Side-chain choices in a minibinder for YybR

This site on the HTH-type transcriptional regulator YybR poses a mixed chemical problem. Nonpolar side chains on its strands and connecting loop lie beside arginines and lysines, so a binder has to cover a greasy surface while accommodating charges that are costly to strip of water.

Target sequence: MTKKNETISSVTYNPAVCPVAGTLKIIGGKWKPMILYLVGEGINRFGQLSKSMPEISKHVLTQQLRDLETDGVISREVFAEIPPRVEYTLTEKGRSLLSVTQAMMQWGLANL

The starting minibinder, 94 residues long: SKKDEKMLKKLIKKYKKSSLKQEGYVDENEVIFWKKNLLFSMNLLKKLGGDEKKAIKEFKKEMKDEKDKFEMFTLEEAARVAIVVARKEIAEEQ

The predicted pose of the binder on its target:
């Protein structure tokens, strides 16, 4: 009896199964919340994103966008032009995260 | 050929104008890199009689050591874009 309760409590505190931890794995870090916001505002081409975030390197931005695409938060379309044009769009999952990042922003504005 | 070079210059001028209009800047290194790849793709398609599948395969073989220079594009994406644009430009020459 006691051992079962301790096991349940241990599983409850395991970050690997916590929904908050899972969400932070998707949107955590310096750049991903900003990328989501910008894409949602229509700033959705690689060059536009790079210009809007001048401190991020192109290599890092590429990896951030690939991670978000892999997590199903954005989708990517490549157009056959020279140079090729890439456009990003929030998926339904990505749009649903905007209320989360907005709440984080509101807390930050009030407390930091 | 000179005709290919004229078409390439026209396309690159259009790209610079479009990029400046839409993004507010032109990345000169990107333009130079893609100009080289477009010229290569046009010559490759002509050599292969317009066979796009073979051209894409050969593009990837020739460019495998430069794949990191395509940045956010996979080698497959870069090959398909370059060959598709090259096909369109060759068709307009006729």
């Amino acid at each position: 009896m006691t051992k079962k309760n301790e096991t349940i409590s241990s599983v409850t505190y395991n970050p690997a199964v916590c929904p908050v931890a899972g969400t932070l794995k998707i949107i955590g870090g310096k750049w991903k919340p900003m990328i989501l916001y910008l894409v949602g505002e229509g700033i959705n081409r690689f060059g536009q994103l790079s210009k809007s975030m001048p401190e991020i390197s192109k290599h890092v931005l590429t990896q951030q966008l690939r991670d978000l695409e892999t997590d199903g938060v954005i989708s990517r379309e490549v157009f056959a032009e020279i140079p090729p044009r890439v456009e990003y769009t929030l998926t339904e999952k990505g749009r649903s995260l905007l209320s989360v990042t907005q709440a984080m922003m509101q807390w930050g504005l009030a407390n930091l | 050929s000179k005709k290919d070079e004229k078409m390439l210059k026209k396309l690159i001028k259009k790209y610079k104008k479009s990029s400046l209009k839409q993004e507010g800047y032109v990345d000169e290194n990107e333009v130079i890199f893609w100009k080289k790849n477009l010229l290569f793709s046009m010559n490759l398609l002509k050599k292969l009689g317009g066979d796009e599948k073979k051209a894409i395969k050969e593009f990837k073989k020739e460019m495998k050591d430069e794949k990191d220079k395509f940045e956010m594009f996979t080698l497959e994406e870069a090959a398909r874009v370059a060959i598709v644009v090259a096909r369109k430009e060759i068709a307009e020459e006729q």

At the outset, the binder's first, second and fourth helices gather around the target loop running from Ala80 to Pro84, while a binder loop lies against the neighboring strands. Each variant is made from the best design so far, the incumbent, and compared with it. However plausible they look, all structures and binding effects here are computed, not measured.

1. With V85F, the modelled interface deteriorates. In the starting design, Val85 on the binder's fourth helix rests against target Ala80, Glu81 and Ile82. The variant cannot be placed reliably, so it is only an inference that a phenyl ring is too bulky this close to the loop.

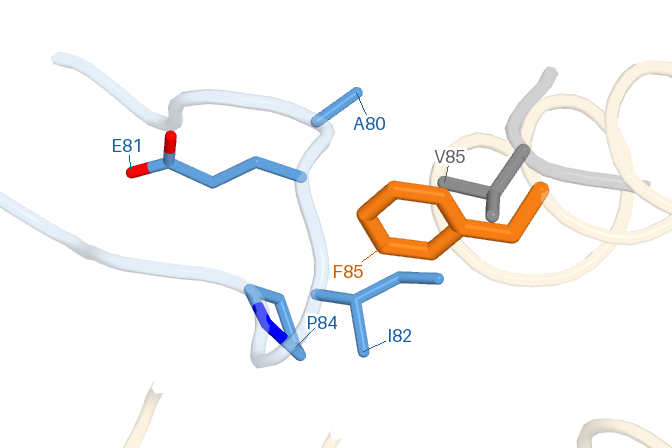
V85F beside target Ala80, Glu81, Ile82 and Pro84, with the old side chain gray, the new one orange and target residues blue. Only one of the repeated predictions is pictured each time, with dashes for its possible hydrogen bonds; the text follows the consensus of the predictions, so the two can differ.

2. The predicted effect of E77F is strongly negative. Binder Glu77, also on the fourth helix, forms a salt bridge with target Arg76. Phenylalanine offers no countercharge, which may be why no convincing binding arrangement emerges.

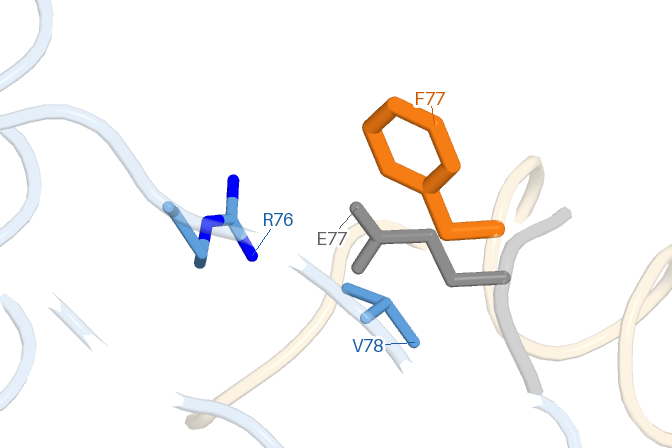
E77F with target Arg76 and Val78.

3. V81K and V85K come together, and the modelled interface deteriorates sharply. Binder Val81 normally meets target Ala80 and Pro84, with Val85 a helical turn away. Lysines would probably bury charge against this largely nonpolar loop, but their placement is uncertain and neither can be blamed individually.

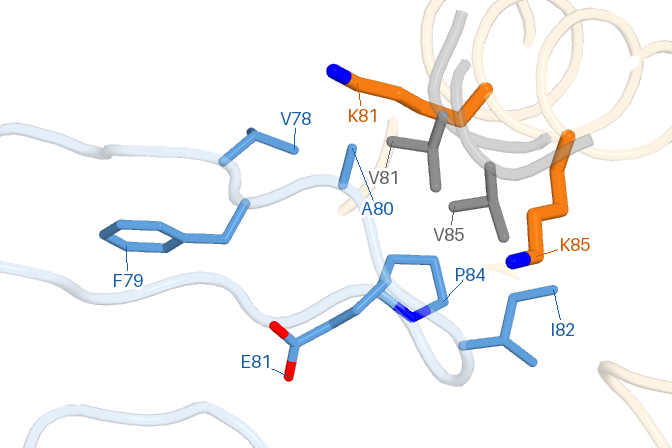
V81K and V85K with target Val78 through Ile82, and Pro84.

4. E77W has a strongly negative predicted effect. The carboxylate that pairs with target Arg76 is removed, and the complex has no dependable geometry. An indole can stack on an arginine, but that seems a poor substitute for the ion pair here.

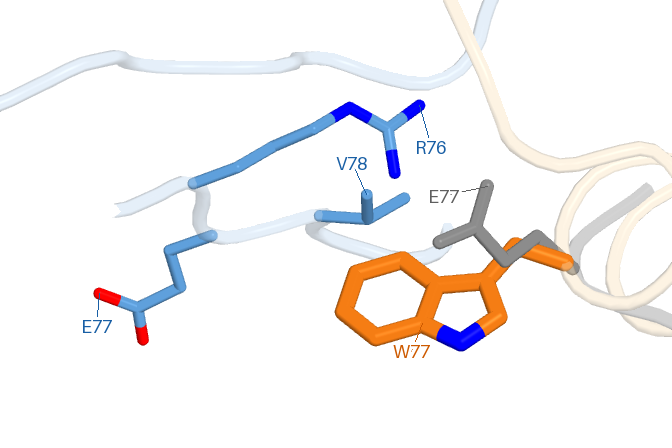
Binder mutation E77W with the target's Arg76, Glu77 and Val78.

5. W34F leaves the modelled interface about as good as before, and the starting design remains the incumbent. From the second helix, binder Trp34 covers target Ile82, Pro83 and Pro84. Phenylalanine keeps Ile82 and Pro84, while Pro83 is picked up by binder Val31 and Tyr25, the latter leaving target Lys51. Binder Val26 also reaches target Phe46, so neighbors may compensate for the smaller ring.

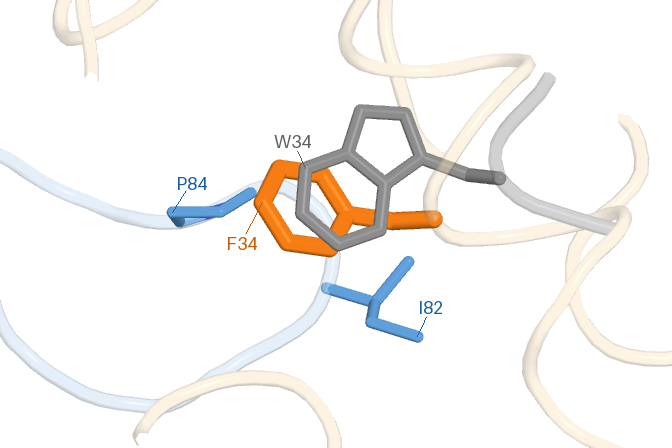
W34F with target Ile82 and Pro84, the old binder superimposed on the new pose.

6. For W34Y, the predicted effect is negative. No trustworthy arrangement replaces tryptophan's packing on target Ile82, Pro83 and Pro84. Since phenylalanine is tolerated, suspicion falls on the hydroxyl, which may lack a hydrogen-bond partner on that nonpolar surface.

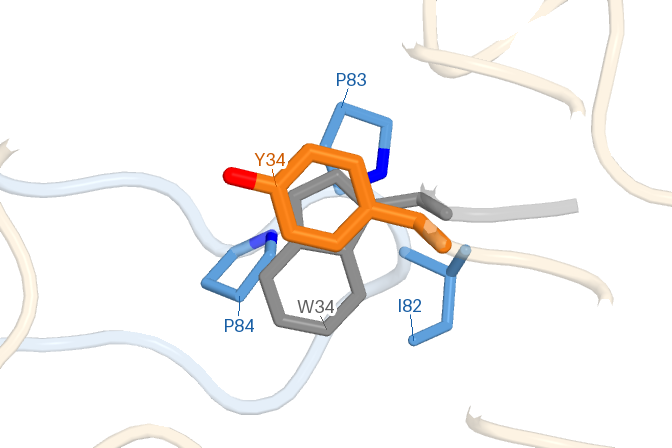
W34Y with target Ile82, Pro83 and Pro84.

7. The modelled interface improves with F73L, which becomes the incumbent. In the binder loop, Phe73 contacts target Val78, Pro84 and Val86, and leucine retains Val78 and Pro84. Elsewhere, binder Ser18 meets target Pro83 and binder Tyr25 leaves target Lys51. A branched side chain may fit more comfortably, though the contacts alone do not explain the gain.

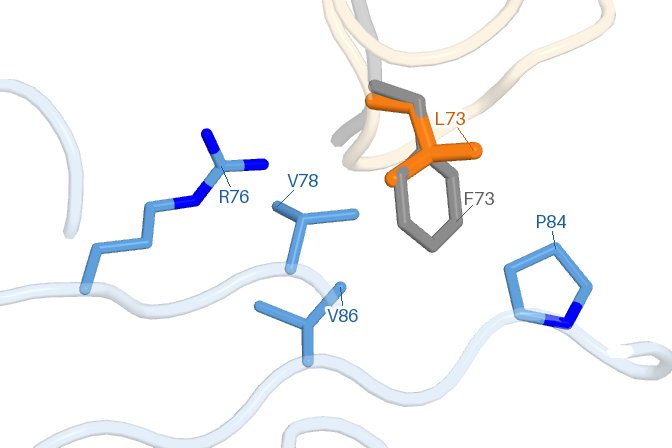
F73L with target Arg76, Val78, Pro84 and Val86.

8. M72P has a positive predicted effect and is carried forward alongside F73L. Like methionine, proline touches target Phe46 and makes a backbone hydrogen bond to target Arg76, but it also reaches Val86. Its ring may hold the binder loop in a suitable shape. Other contacts reshuffle: binder Val31 and Trp34 replace Ser18 on target Pro83, binder Tyr25 returns to target Lys51, and binder Glu77 and Val84 release target Val78 and Ala80, respectively.

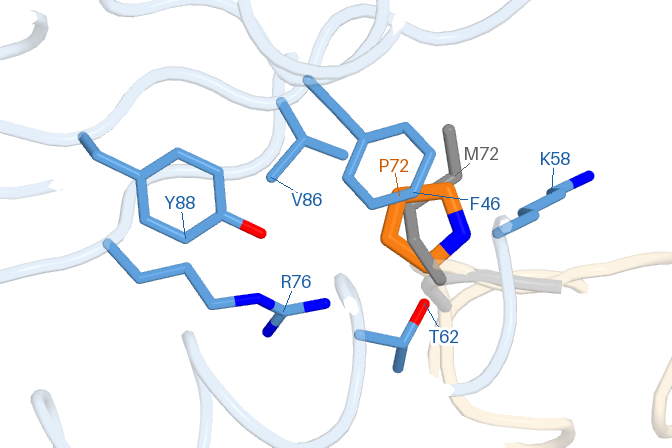
M72P with target Phe46, Lys58, Thr62, Arg76, Val86 and Tyr88.

9. When Q22Y is paired with E77W, the modelled interface deteriorates severely. Gln22, on the binder's first helix, only grazes target Arg45, whereas tyrosine lies against target Arg85. Binder Trp77 settles on target Val78, but target Arg76 loses both its salt bridge and its hydrogen bond to binder Pro72. Given variant 4, E77W is the likelier cause, and the effect of Q22Y alone is unknown.

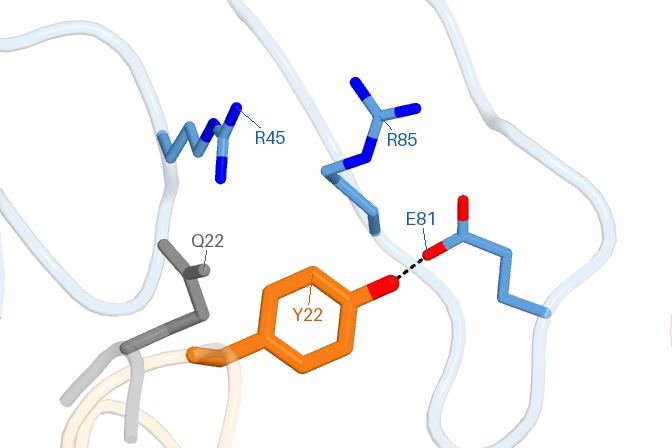
Q22Y with target Arg45, Glu81 and Arg85, the old binder superimposed on the new pose.

10. The predicted effect of V31L is neutral, and the incumbent stays. Either side chain reaches target Pro83 from the second helix, so the extra carbon seems to add little. Binder Val84 regains target Ala80 without evident benefit.

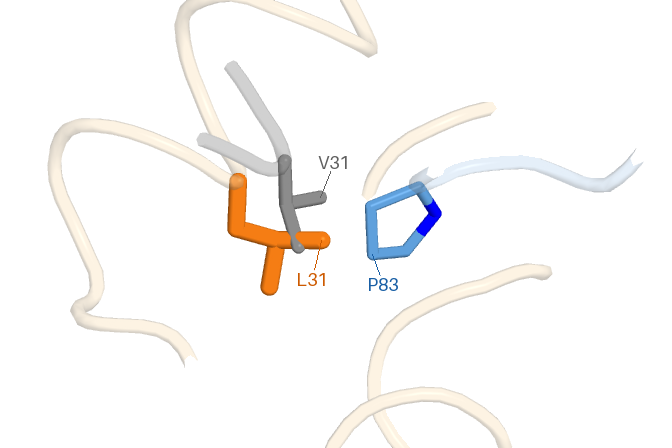
V31L with target Pro83.

11. W34I makes the modelled interface deteriorate. Isoleucine has no lasting contact with the target loop that tryptophan covers, and the binder shifts. Its Glu23 and Tyr25 take over from Val31 on target Pro83, Tyr25 leaves target Lys51, and its Glu77 meets target Val78. A short, branched side chain apparently cannot stand in for a broad ring.

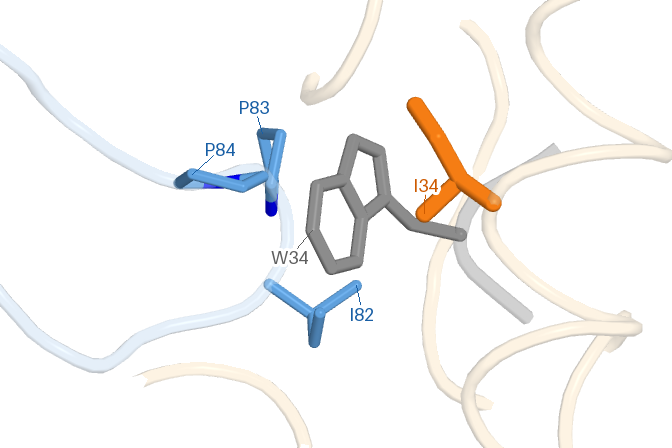
W34I with target Ile82, Pro83 and Pro84.

12. Together, V31F and P72W have a negative predicted effect. Binder Phe31 still touches target Pro83. Binder Trp72 keeps target Phe46 and the backbone bond to Arg76 but gives up Val86, and adjacent binder Glu71 comes off target Thr62. This hints at a disturbed binder loop, although neither mutation is tested alone.

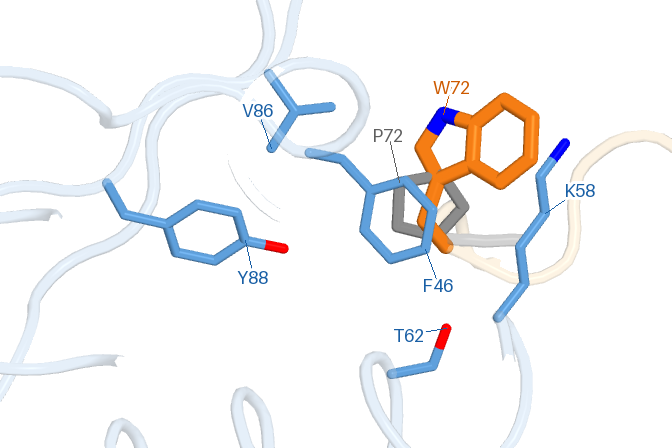
P72W with target Phe46, Lys58, Thr62, Val86 and Tyr88.

13. With W34M, the modelled interface deteriorates. Methionine fails to hold target Ile82, Pro83 or Pro84, and binder Val31 also slips off Pro83, though binder Val84 recovers target Ala80. Hydrophobicity alone seems insufficient at position 34, perhaps because a flexible chain lacks a ring's flat face.

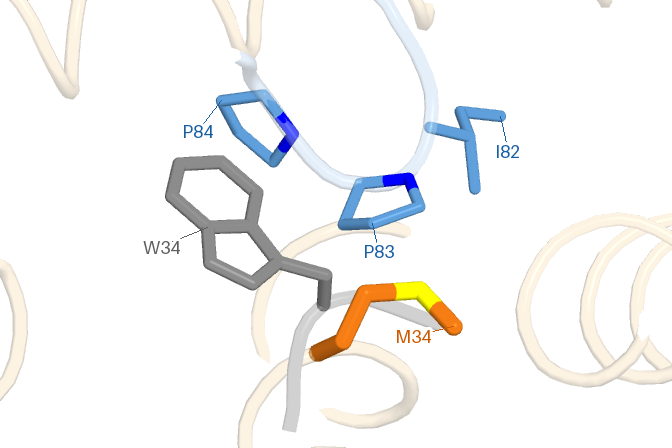
W34M with target Ile82, Pro83 and Pro84.

14. I12M has essentially no predicted effect and is not kept. Neither residue at this first-helix position engages the target consistently, and the renewed contact between binder Val84 and target Ala80 makes no apparent difference.

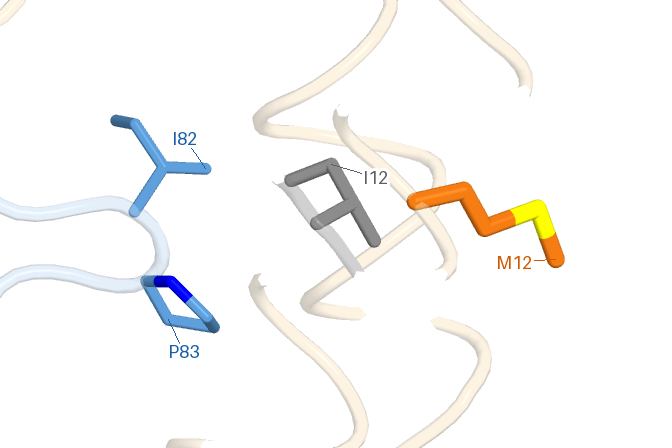
I12M with target Ile82 and Pro83.

15. The predicted effect of P72E is negative. Glutamate preserves proline's contacts with target Phe46, Val86 and Arg76, so the explanation probably lies elsewhere. Binder Glu71 trades its hydrogen bond to target His59 and its contact with Thr62 for a salt bridge to target Lys58, while binder Tyr25 loses target Lys51. These changes would fit a loop that rearranges without proline's restraint.

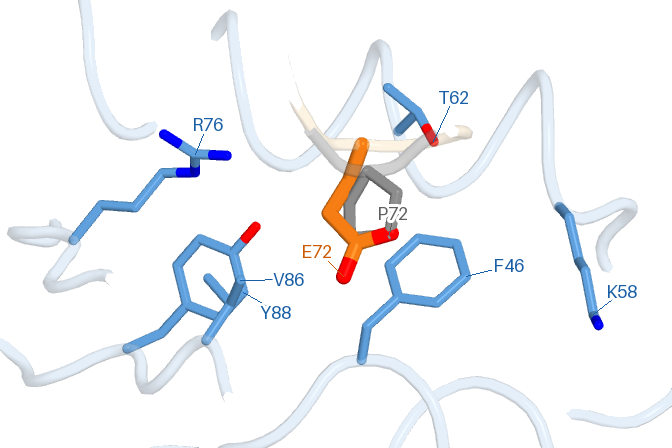
P72E with target Phe46, Lys58, Thr62, Arg76, Val86 and Tyr88.

16. K35A and T74Y come together, and the modelled interface improves greatly, so both pass into the incumbent. In the binder loop, Thr74 merely brushes target Arg66 and Arg76, whereas tyrosine lies against both, plausibly through cation–π interactions. Binder Asp27 also gains a salt bridge to target Lys58. Position 35, on the second helix, makes no sustained target contact as lysine or alanine. Tyrosine offers the more direct explanation, but the two contributions cannot be separated.

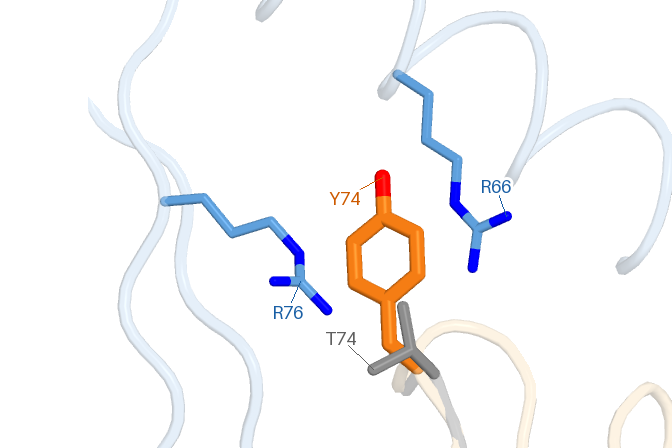
T74Y with target Arg66 and Arg76.

17. Y15W has a negative predicted effect. Both rings reach target Ile82 from the first helix, but with tryptophan present, binder Val31 loses target Pro83. The larger ring may unsettle packing around the target loop.

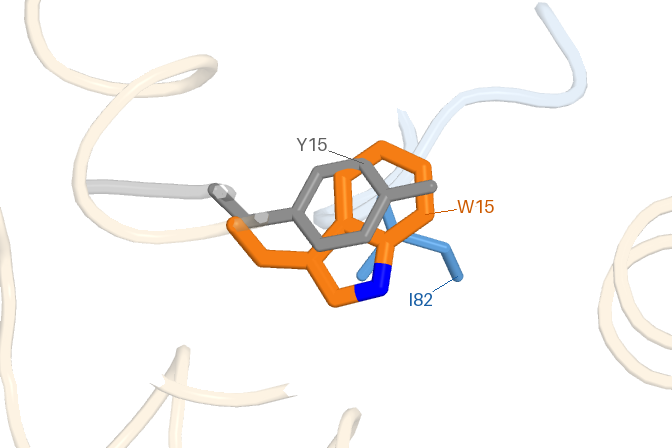
Y15W with target Ile82.

18. Under W34L plus V81K, the modelled interface deteriorates steeply. Binder Trp34 and Val81 between them cover target Ala80, Ile82, Pro83 and Pro84, and the variant finds no reliable placement. Removing the ring and introducing a charge could both contribute.

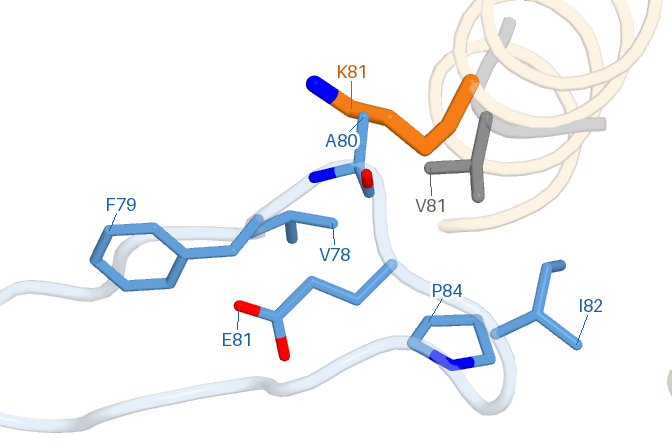
V81K with target Val78 through Ile82, and Pro84, the variant superimposed on the earlier design's pose.

The best design in the series is variant 16, carrying K35A, M72P, F73L and T74Y. Its interface is modelled with confidence, and its predicted binding is far better than that of the starting design.

Final sequence: SKKDEKMLKKLIKKYKKSSLKQEGYVDENEVIFWAKNLLFSMNLLKKLGGDEKKAIKEFKKEMKDEKDKFEPLYLEEAARVAIVVARKEIAEEQ

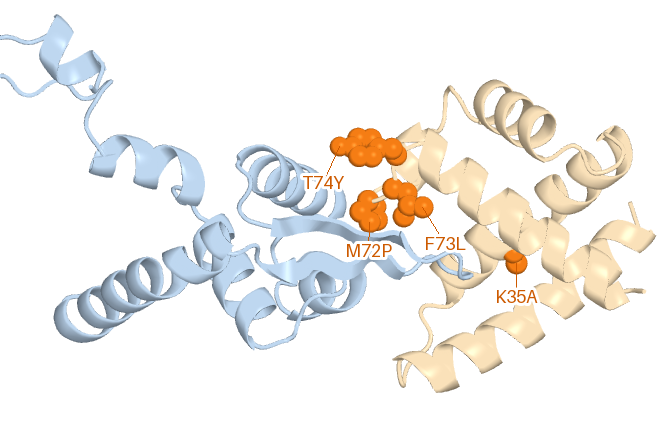
The final complex, with the target pale blue, the binder pale orange and side chains that differ from the start as orange spheres.

Around the target's Ala80 to Pro84 loop, the predictions favor closely fitted nonpolar packing. That means tryptophan or phenylalanine at binder position 34, rather than tyrosine, isoleucine or methionine, and compact valines at 81 and 85. They disfavor phenylalanine at 85, paired lysines at 81 and 85, and enlarging binder Tyr15 to tryptophan. Binder positions 12 and 31 tolerate conservative changes.

Along the target's strands, the predictions favor proline at binder position 72, leucine at 73 and tyrosine at 74, the last tested only alongside Ala35. Target Arg76 is then met by the binder's Pro72 backbone, Tyr74 side chain and Glu77 carboxylate. Above all, the predictions argue against exchanging that carboxylate for an aromatic ring: this arginine appears best served by an aromatic neighbor with its salt bridge left intact.